The target is a PadR family transcriptional regulator from Spiroplasma, possibly a single domain of the protein.

Target sequence: MDVQLKKGVIELVILKMLNKQDMYGYEINNQINTRLEINKSTVYAILQKLIINNYCEIFIGELSDGPIRKYYRLTEKGKAYLENLEGEWKKFMHKVQDLLKCDY

Starting minibinder: GEPDYDDLTIPEMLELLRKFASPKEYEIVKKDILRAKSQDAAFDVFANFNVGRVSSEELYEAVKKVRQ

Predicted structure:
Amino acid sequence: MDVQLKKGVIELVILKMLNKQDMYGYEINNQINTRLEINKSTVYAILQKLIINNYCEIFIGELSDGPIRKYYRLTEKGKAYLENLEGEWKKFMHKVQDLLKCDY
Amino acid sequence: GEPDYDDLTIPEMLELLRKFASPKEYEIVKKDILRAKSQDAAFDVFANFNVGRVSSEELYEAVKKVRQ
Repeated sequence: MDVQLKKGVIELVILKMLNKQDMYGYEINNQINTRLEINKSTVYAILQKLIINNYCEIFIGELSDGPIRKYYRLTEKGKAYLENLEGEWKKFMHKVQDLLKCDY
Repeated sequence: GEPDYDDLTIPEMLELLRKFASPKEYEIVKKDILRAKSQDAAFDVFANFNVGRVSSEELYEAVKKVRQ
């Protein structure tokens, strides 16, 4: 699958994961890297984009029993963006499914 | 396409870290990198430090310079 196509899906997946719970960067990457066959540097680059656009933020976690770890958390802007992006994704997937059912 | 530097060596990570971190930050993050159980785990420590601090473009250019 082309990397540019994967990036749009990966962004949605990250936002959905963070909407469910705050996560460490390595946890996000571990789930995505192994399932979607995308390198870690690309996933961290997408996280950087989300930070720059204020869709998520970094905070130092409350877990202090080991190395300091950065958590990622959705902002209110990020939650709104996720809602819109998921809606667009669902519309797109519906259109694709309709086309795949068409007899050519 | 996309930058792919998942294969940075630990020496390369430390050289890049010295460019982006203050002296205090460098010593803290260096300890975490050196204590990591693998290059893969060290990369996660390094990459997490950079997110929100260094743009992807800056990082990619810096990697190119370290590898010249």

All structures and effects on binding described here are a prediction model's presumably reasonable estimates, not measurements.

Step 1 introduced p.Asp44Val into the binder's third helix, and the variant underperformed the starting design in silico. Asp44 had formed a salt bridge with target Lys40, hydrogen-bonded to target Tyr44 and rested against target Tyr26. Valine can make neither polar interaction, which may explain why the variant could not be placed reliably.

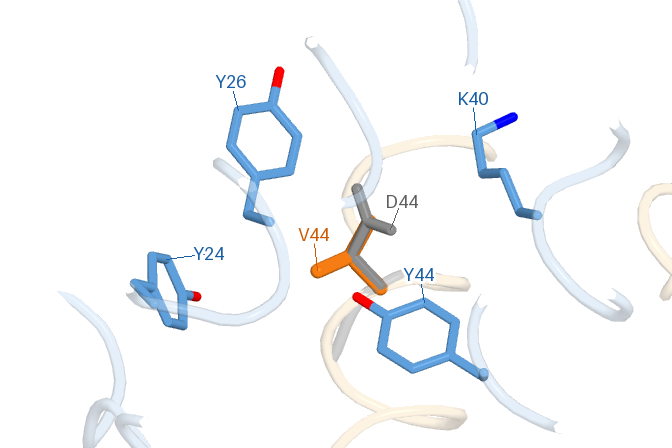
Substitution p.Asp44Val near target Tyr26, Lys40 and Tyr44, with the old side chain gray, the new one orange and target residues blue. The close-ups each come from a single predicted structure, whose polar contacts are dashed; the text goes by what most predictions agree on, which may be fewer bonds.

In step 2, p.Glu2Leu/p.Phe43Tyr was predicted to be harmful. Glu2, in the binder's N-terminal loop, had paired with target Lys7, while Phe43 in helix 3 lay against target Lys40, Ser41 and Tyr44. The pair removed a charge and added a hydroxyl, but the binding mode became uncertain and neither change could be singled out.

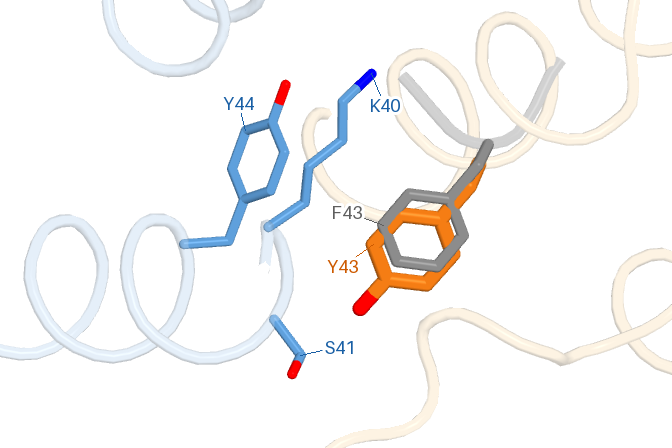
Substitution p.Phe43Tyr beside target Lys40, Ser41 and Tyr44.

Step 3, p.Asp6Gln/p.Phe49Leu, was expected to reduce affinity. From the N-terminal loop, Asp6 had hydrogen-bonded to the backbone of target Lys40 and Ser41 and to the Ser41 side chain. Phe49, in helix 3, had bonded to target Lys70 through its own backbone. No dependable complex emerged, perhaps because a neutral amide suits backbone NH groups less well than a carboxylate.

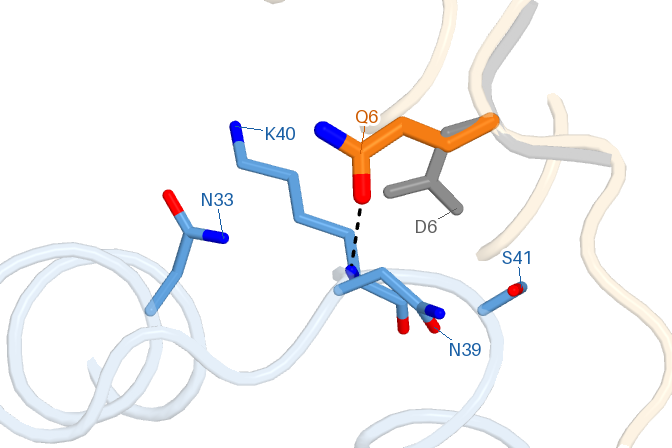
Substitution p.Asp6Gln near target Asn39, Lys40 and Ser41.

Step 4 tested p.Asp4Tyr, which was predicted to be harmless. Both side chains leaned on target Asn39, suggesting that this loop position tolerated very different chemistry. The starting design remained the current lead.

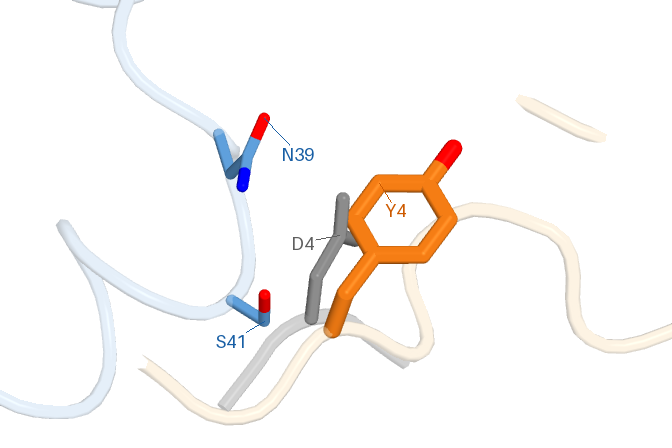
Substitution p.Asp4Tyr beside target Asn39 and Ser41.

The predicted effect of step 5, p.Asp6His/p.Phe49Val, was strongly negative. The new contacts could not be read with confidence. Histidine may have fitted poorly into Asp6's hydrogen-bond network, and the small, branched valine may have weakened the binder's helix.

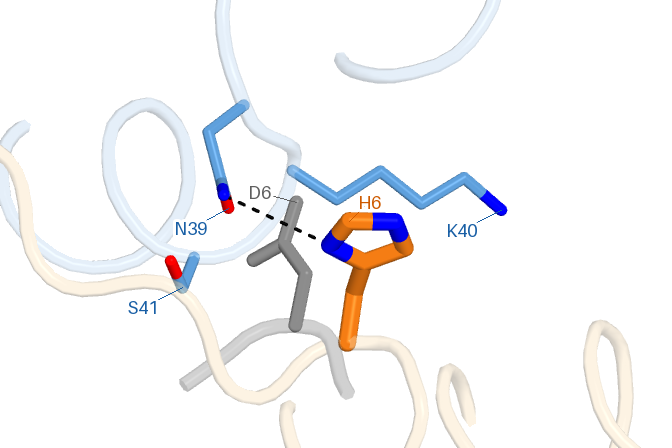
Substitution p.Asp6His near target Asn39, Lys40 and Ser41.

With p.Phe43Ser/p.Asp44Asn, step 6 underperformed by a wide margin in silico. It removed both the ring that had covered target Lys40, Ser41 and Tyr44 and the neighboring charge that had paired with that lysine. Either loss could have left the complex as poorly defined as it was.

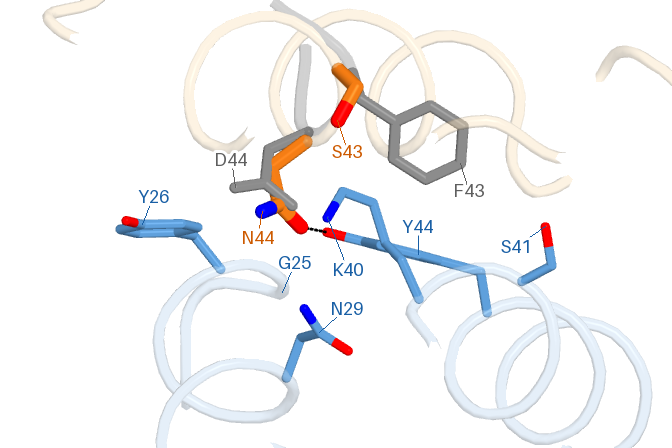
Substitutions p.Phe43Ser/p.Asp44Asn near target Tyr26, Lys40, Ser41 and Tyr44.

Step 7, p.Asp6Glu/p.Asp44Glu, was expected to reduce affinity sharply. Both binder residues kept their charge but grew by one methylene, and no reliable arrangement was found. Charge alone was apparently insufficient around target Lys40 and Ser41.

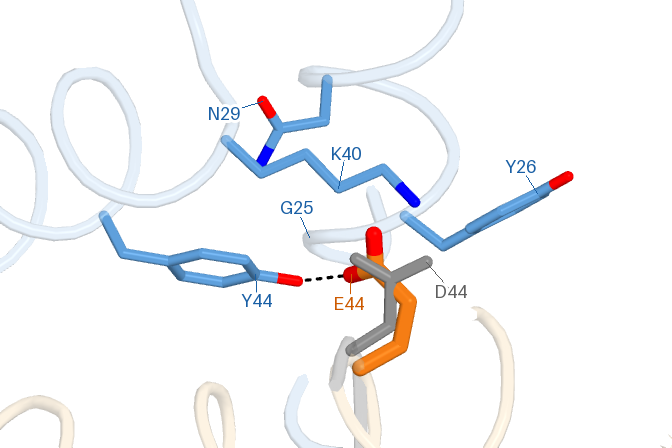
Substitution p.Asp44Glu near target Tyr26, Lys40 and Tyr44.

Step 8 made p.Asp44Glu alone, and the predicted effect was negative. Glu44 still touched target Tyr26 and hydrogen-bonded to target Tyr44, but the salt bridge to target Lys40 was gone. Aspartate's shorter reach probably let it serve both polar partners. The larger drop in step 7 suggested that Glu6 had carried an additional cost.

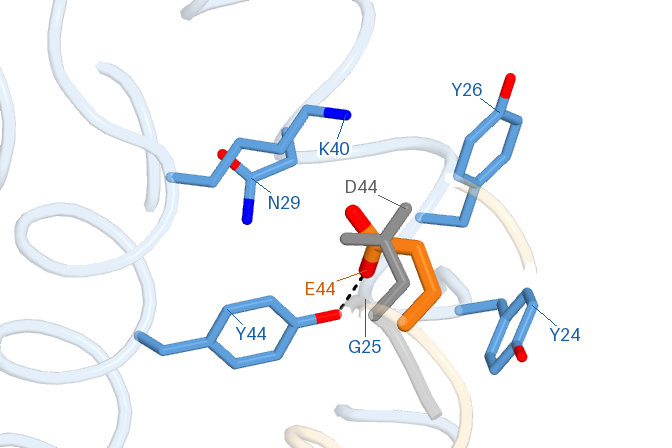
Substitution p.Asp44Glu among target Tyr26, Asn29, Lys40 and Tyr44.

In step 9, p.Pro3Thr performed about as well as the current lead in silico. Pro3 had only grazed target Asn39, Ser41 and Thr42. Thr3 gained a backbone hydrogen bond to that serine, while binder Glu2 lost contact with target Val3, possibly offsetting the gain. The substitution was not kept.

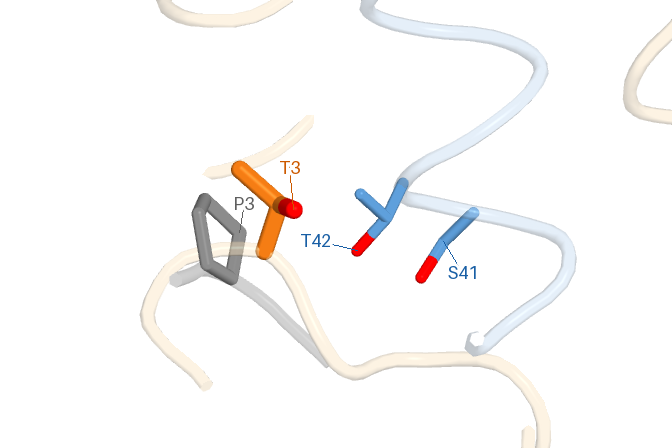
Substitution p.Pro3Thr beside target Ser41 and Thr42.

Step 10 changed helix 4 with p.Ser56Asn/p.Lys64Glu and was expected to enhance affinity. Ser56 had hardly reached target Ala45 and Gln48, whereas the longer Asn56 settled against both and hydrogen-bonded to the Ala45 backbone. Glu2 again lost contact with target Val3. Position 64 made no lasting target contact in either form, so Asn56 was the likelier contributor, though it was not tested alone. This variant became the current lead.

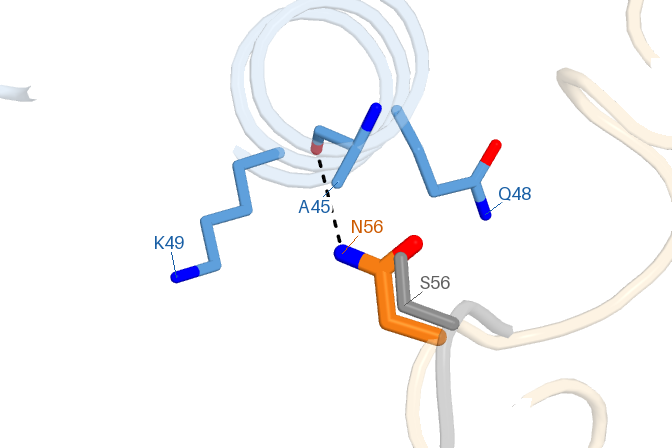
Substitution p.Ser56Asn near target Ala45, Gln48 and Lys49.

Step 11, p.Glu2Trp/p.Asn56Ile, underperformed the current lead in silico. Trp2 spread across target Lys7, Ala45 and Lys49 but gave up the salt bridge to Lys7. Ile56 stayed against target Ala45 and Gln48 without the hydrogen bond. The added hydrophobic surface apparently did not repay the lost polar interactions.

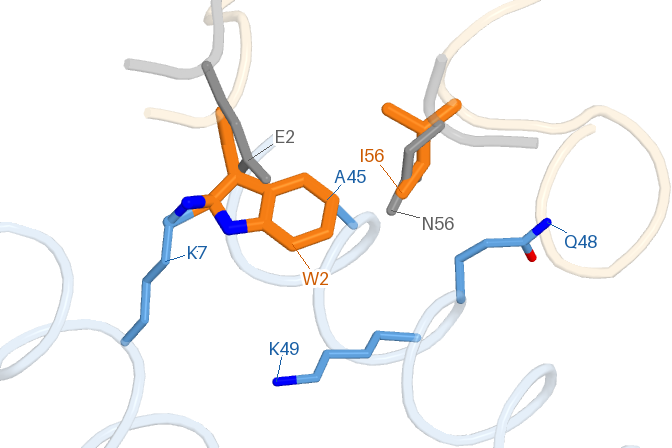
Substitutions p.Glu2Trp/p.Asn56Ile near target Lys7, Ala45, Gln48 and Lys49.

For p.Lys37Pro in step 12, the predicted effect was neutral. Neither residue engaged the target steadily from this binder loop, and the current lead stood.

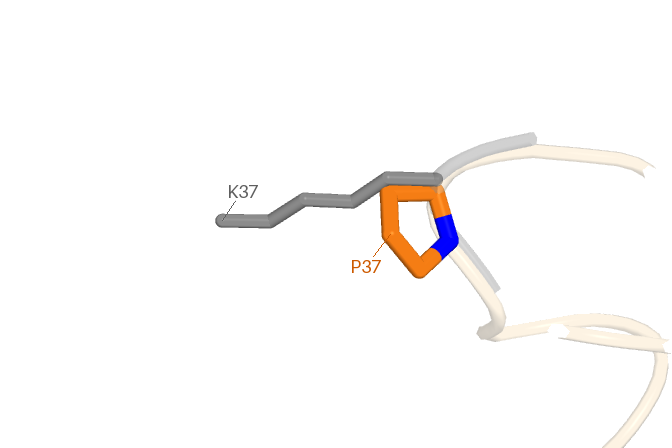
Substitution p.Lys37Pro, with no target residue close enough to be drawn.

Step 13, p.Phe43Tyr/p.Gly52Tyr, was predicted to be very harmful. Tyr43 kept phenylalanine's partners. In the loop after helix 3, Tyr52 traded glycine's backbone hydrogen bond to target Gln48 for contacts with target Ile58 and Lys70. Binder Val51 and Asn56 picked up bonds to Gln48, but binder Asn48 and Phe49 lost interactions with Lys70, and binder Tyr5 left target Ser41. The bulky ring at 52 may have forced this rearrangement, although Tyr43 could also have contributed.

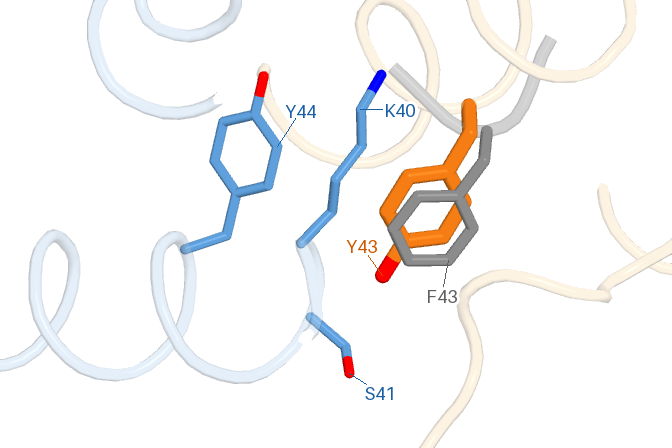
Substitution p.Phe43Tyr against target Lys40, Ser41 and Tyr44.

In step 14, p.Asn48Asp outperformed the current lead in silico and replaced it. This helix 3 residue kept its packing and backbone hydrogen bond with target Lys70, and its side chain now also bonded to that lysine's backbone. A carboxylate is a strong acceptor for a backbone NH, and nearby target Arg69 and Lys70 may have favored its charge.

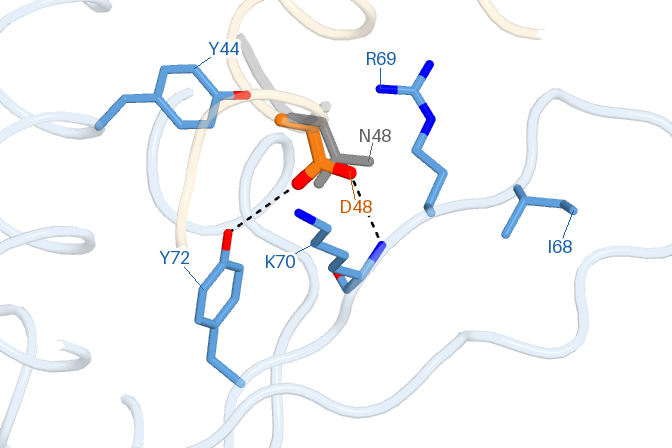
Substitution p.Asn48Asp near target Arg69, Lys70 and Tyr72.

Step 15, p.Asn56Val, was expected to reduce affinity. Valine still touched target Ala45 and Gln48, and binder Glu2 regained target Val3, but the hydrogen bond to the Ala45 backbone disappeared. As serine and isoleucine had also lacked it, this bond probably accounted for asparagine's advantage.

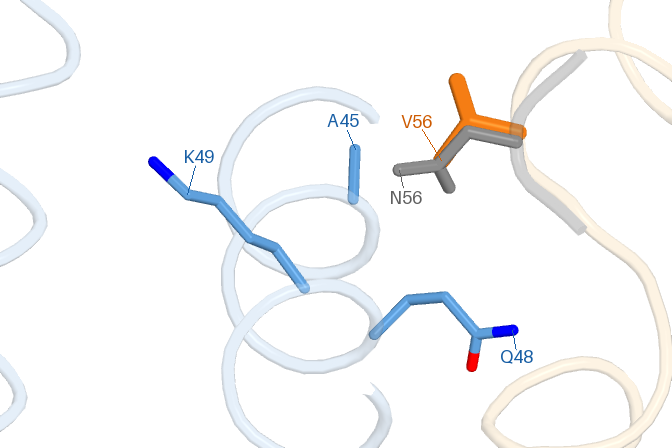
Substitution p.Asn56Val near target Ala45, Gln48 and Lys49.

The predicted effect of step 16, p.Asp4Tyr/p.Asp40Gln, was positive, and the variant became the current lead. Tyr4 stayed against target Asn39 but lost a hydrogen bond that Asp4 had been making there. Gln40, in helix 3, gave up a salt bridge and only brushed target Lys40. These contacts did not explain the gain. Tyr4 had been neutral in step 4, but on a different background, so credit could not be assigned.

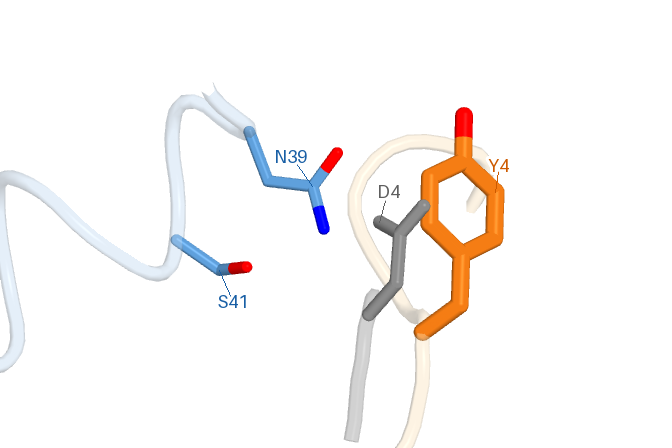
Substitution p.Asp4Tyr next to target Asn39 and Ser41.

Step 17, p.Asp6Glu/p.Asp48Pro, was predicted to be severely harmful. Glu6 preserved the hydrogen bonds to target Lys40 and Ser41. Pro48 kept a backbone bond to target Lys70 and touched target Tyr44, but lost aspartate's side-chain bonds to target Lys70 and Tyr72. Binder Phe43 also drew away from target Lys40 and Ser41, and binder Asp44 from target Tyr26. Proline may have distorted helix 3, though the longer Glu6 could also have displaced it.

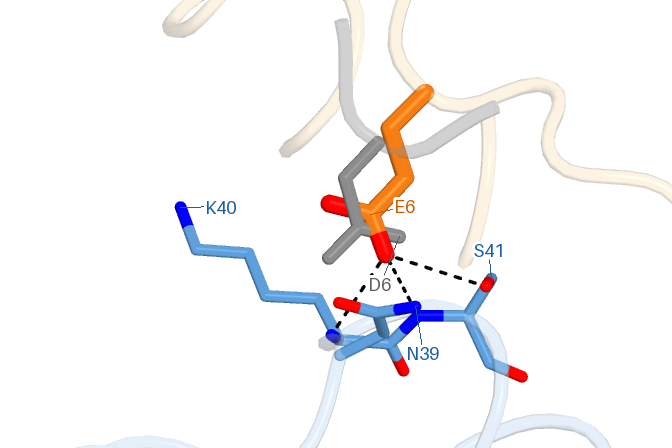
Substitution p.Asp6Glu near target Asn39, Lys40 and Ser41.

The best design was therefore that of step 16, carrying p.Asp4Tyr/p.Asp40Gln/p.Asn48Asp/p.Ser56Asn/p.Lys64Glu. It far outperformed the starting design in silico, with a confidently modelled interface.

Final sequence: GEPYYDDLTIPEMLELLRKFASPKEYEIVKKDILRAKSQQAAFDVFADFNVGRVSNEELYEAVEKVRQ

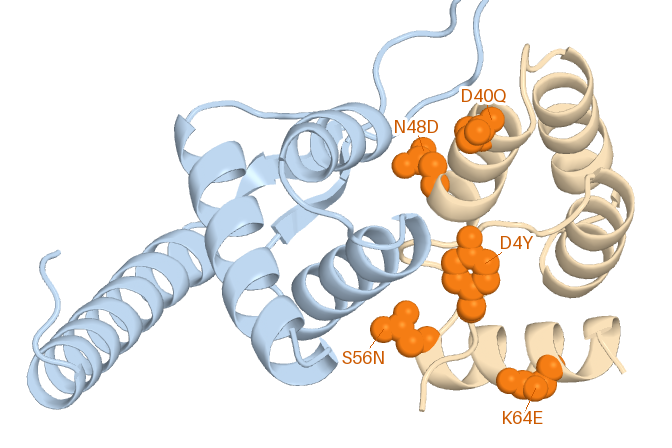
The final complex, with the target pale blue, the binder pale orange and side chains that differ from the start as orange spheres.

For this target, the predictions favored short polar side chains, often bonded to the target's backbone. These were binder Asp6 at target Lys40 and Ser41, binder Asp44 between target Lys40 and Tyr44, binder Asp48 at target Lys70 and Tyr72, and binder Asn56 at target Ala45. Around them, the binder retained Glu2 opposite target Lys7, Phe43 against target Lys40 and Ser41, and Ala47 and Val51 on target Tyr44. Backbone bonds from binder Phe49, Gly52 and Val54 held target Lys70 and Gln48. Binder positions 3, 4 and 37 appeared tolerant, and the acid at 40 dispensable.

The predictions disfavored lengthening or neutralizing Asp44 and making position 56 hydrophobic. Replacing Glu2, Asp6, Phe43 or Phe49, adding bulk at Gly52 and placing proline at 48 also fared poorly, although each was tested only alongside another substitution.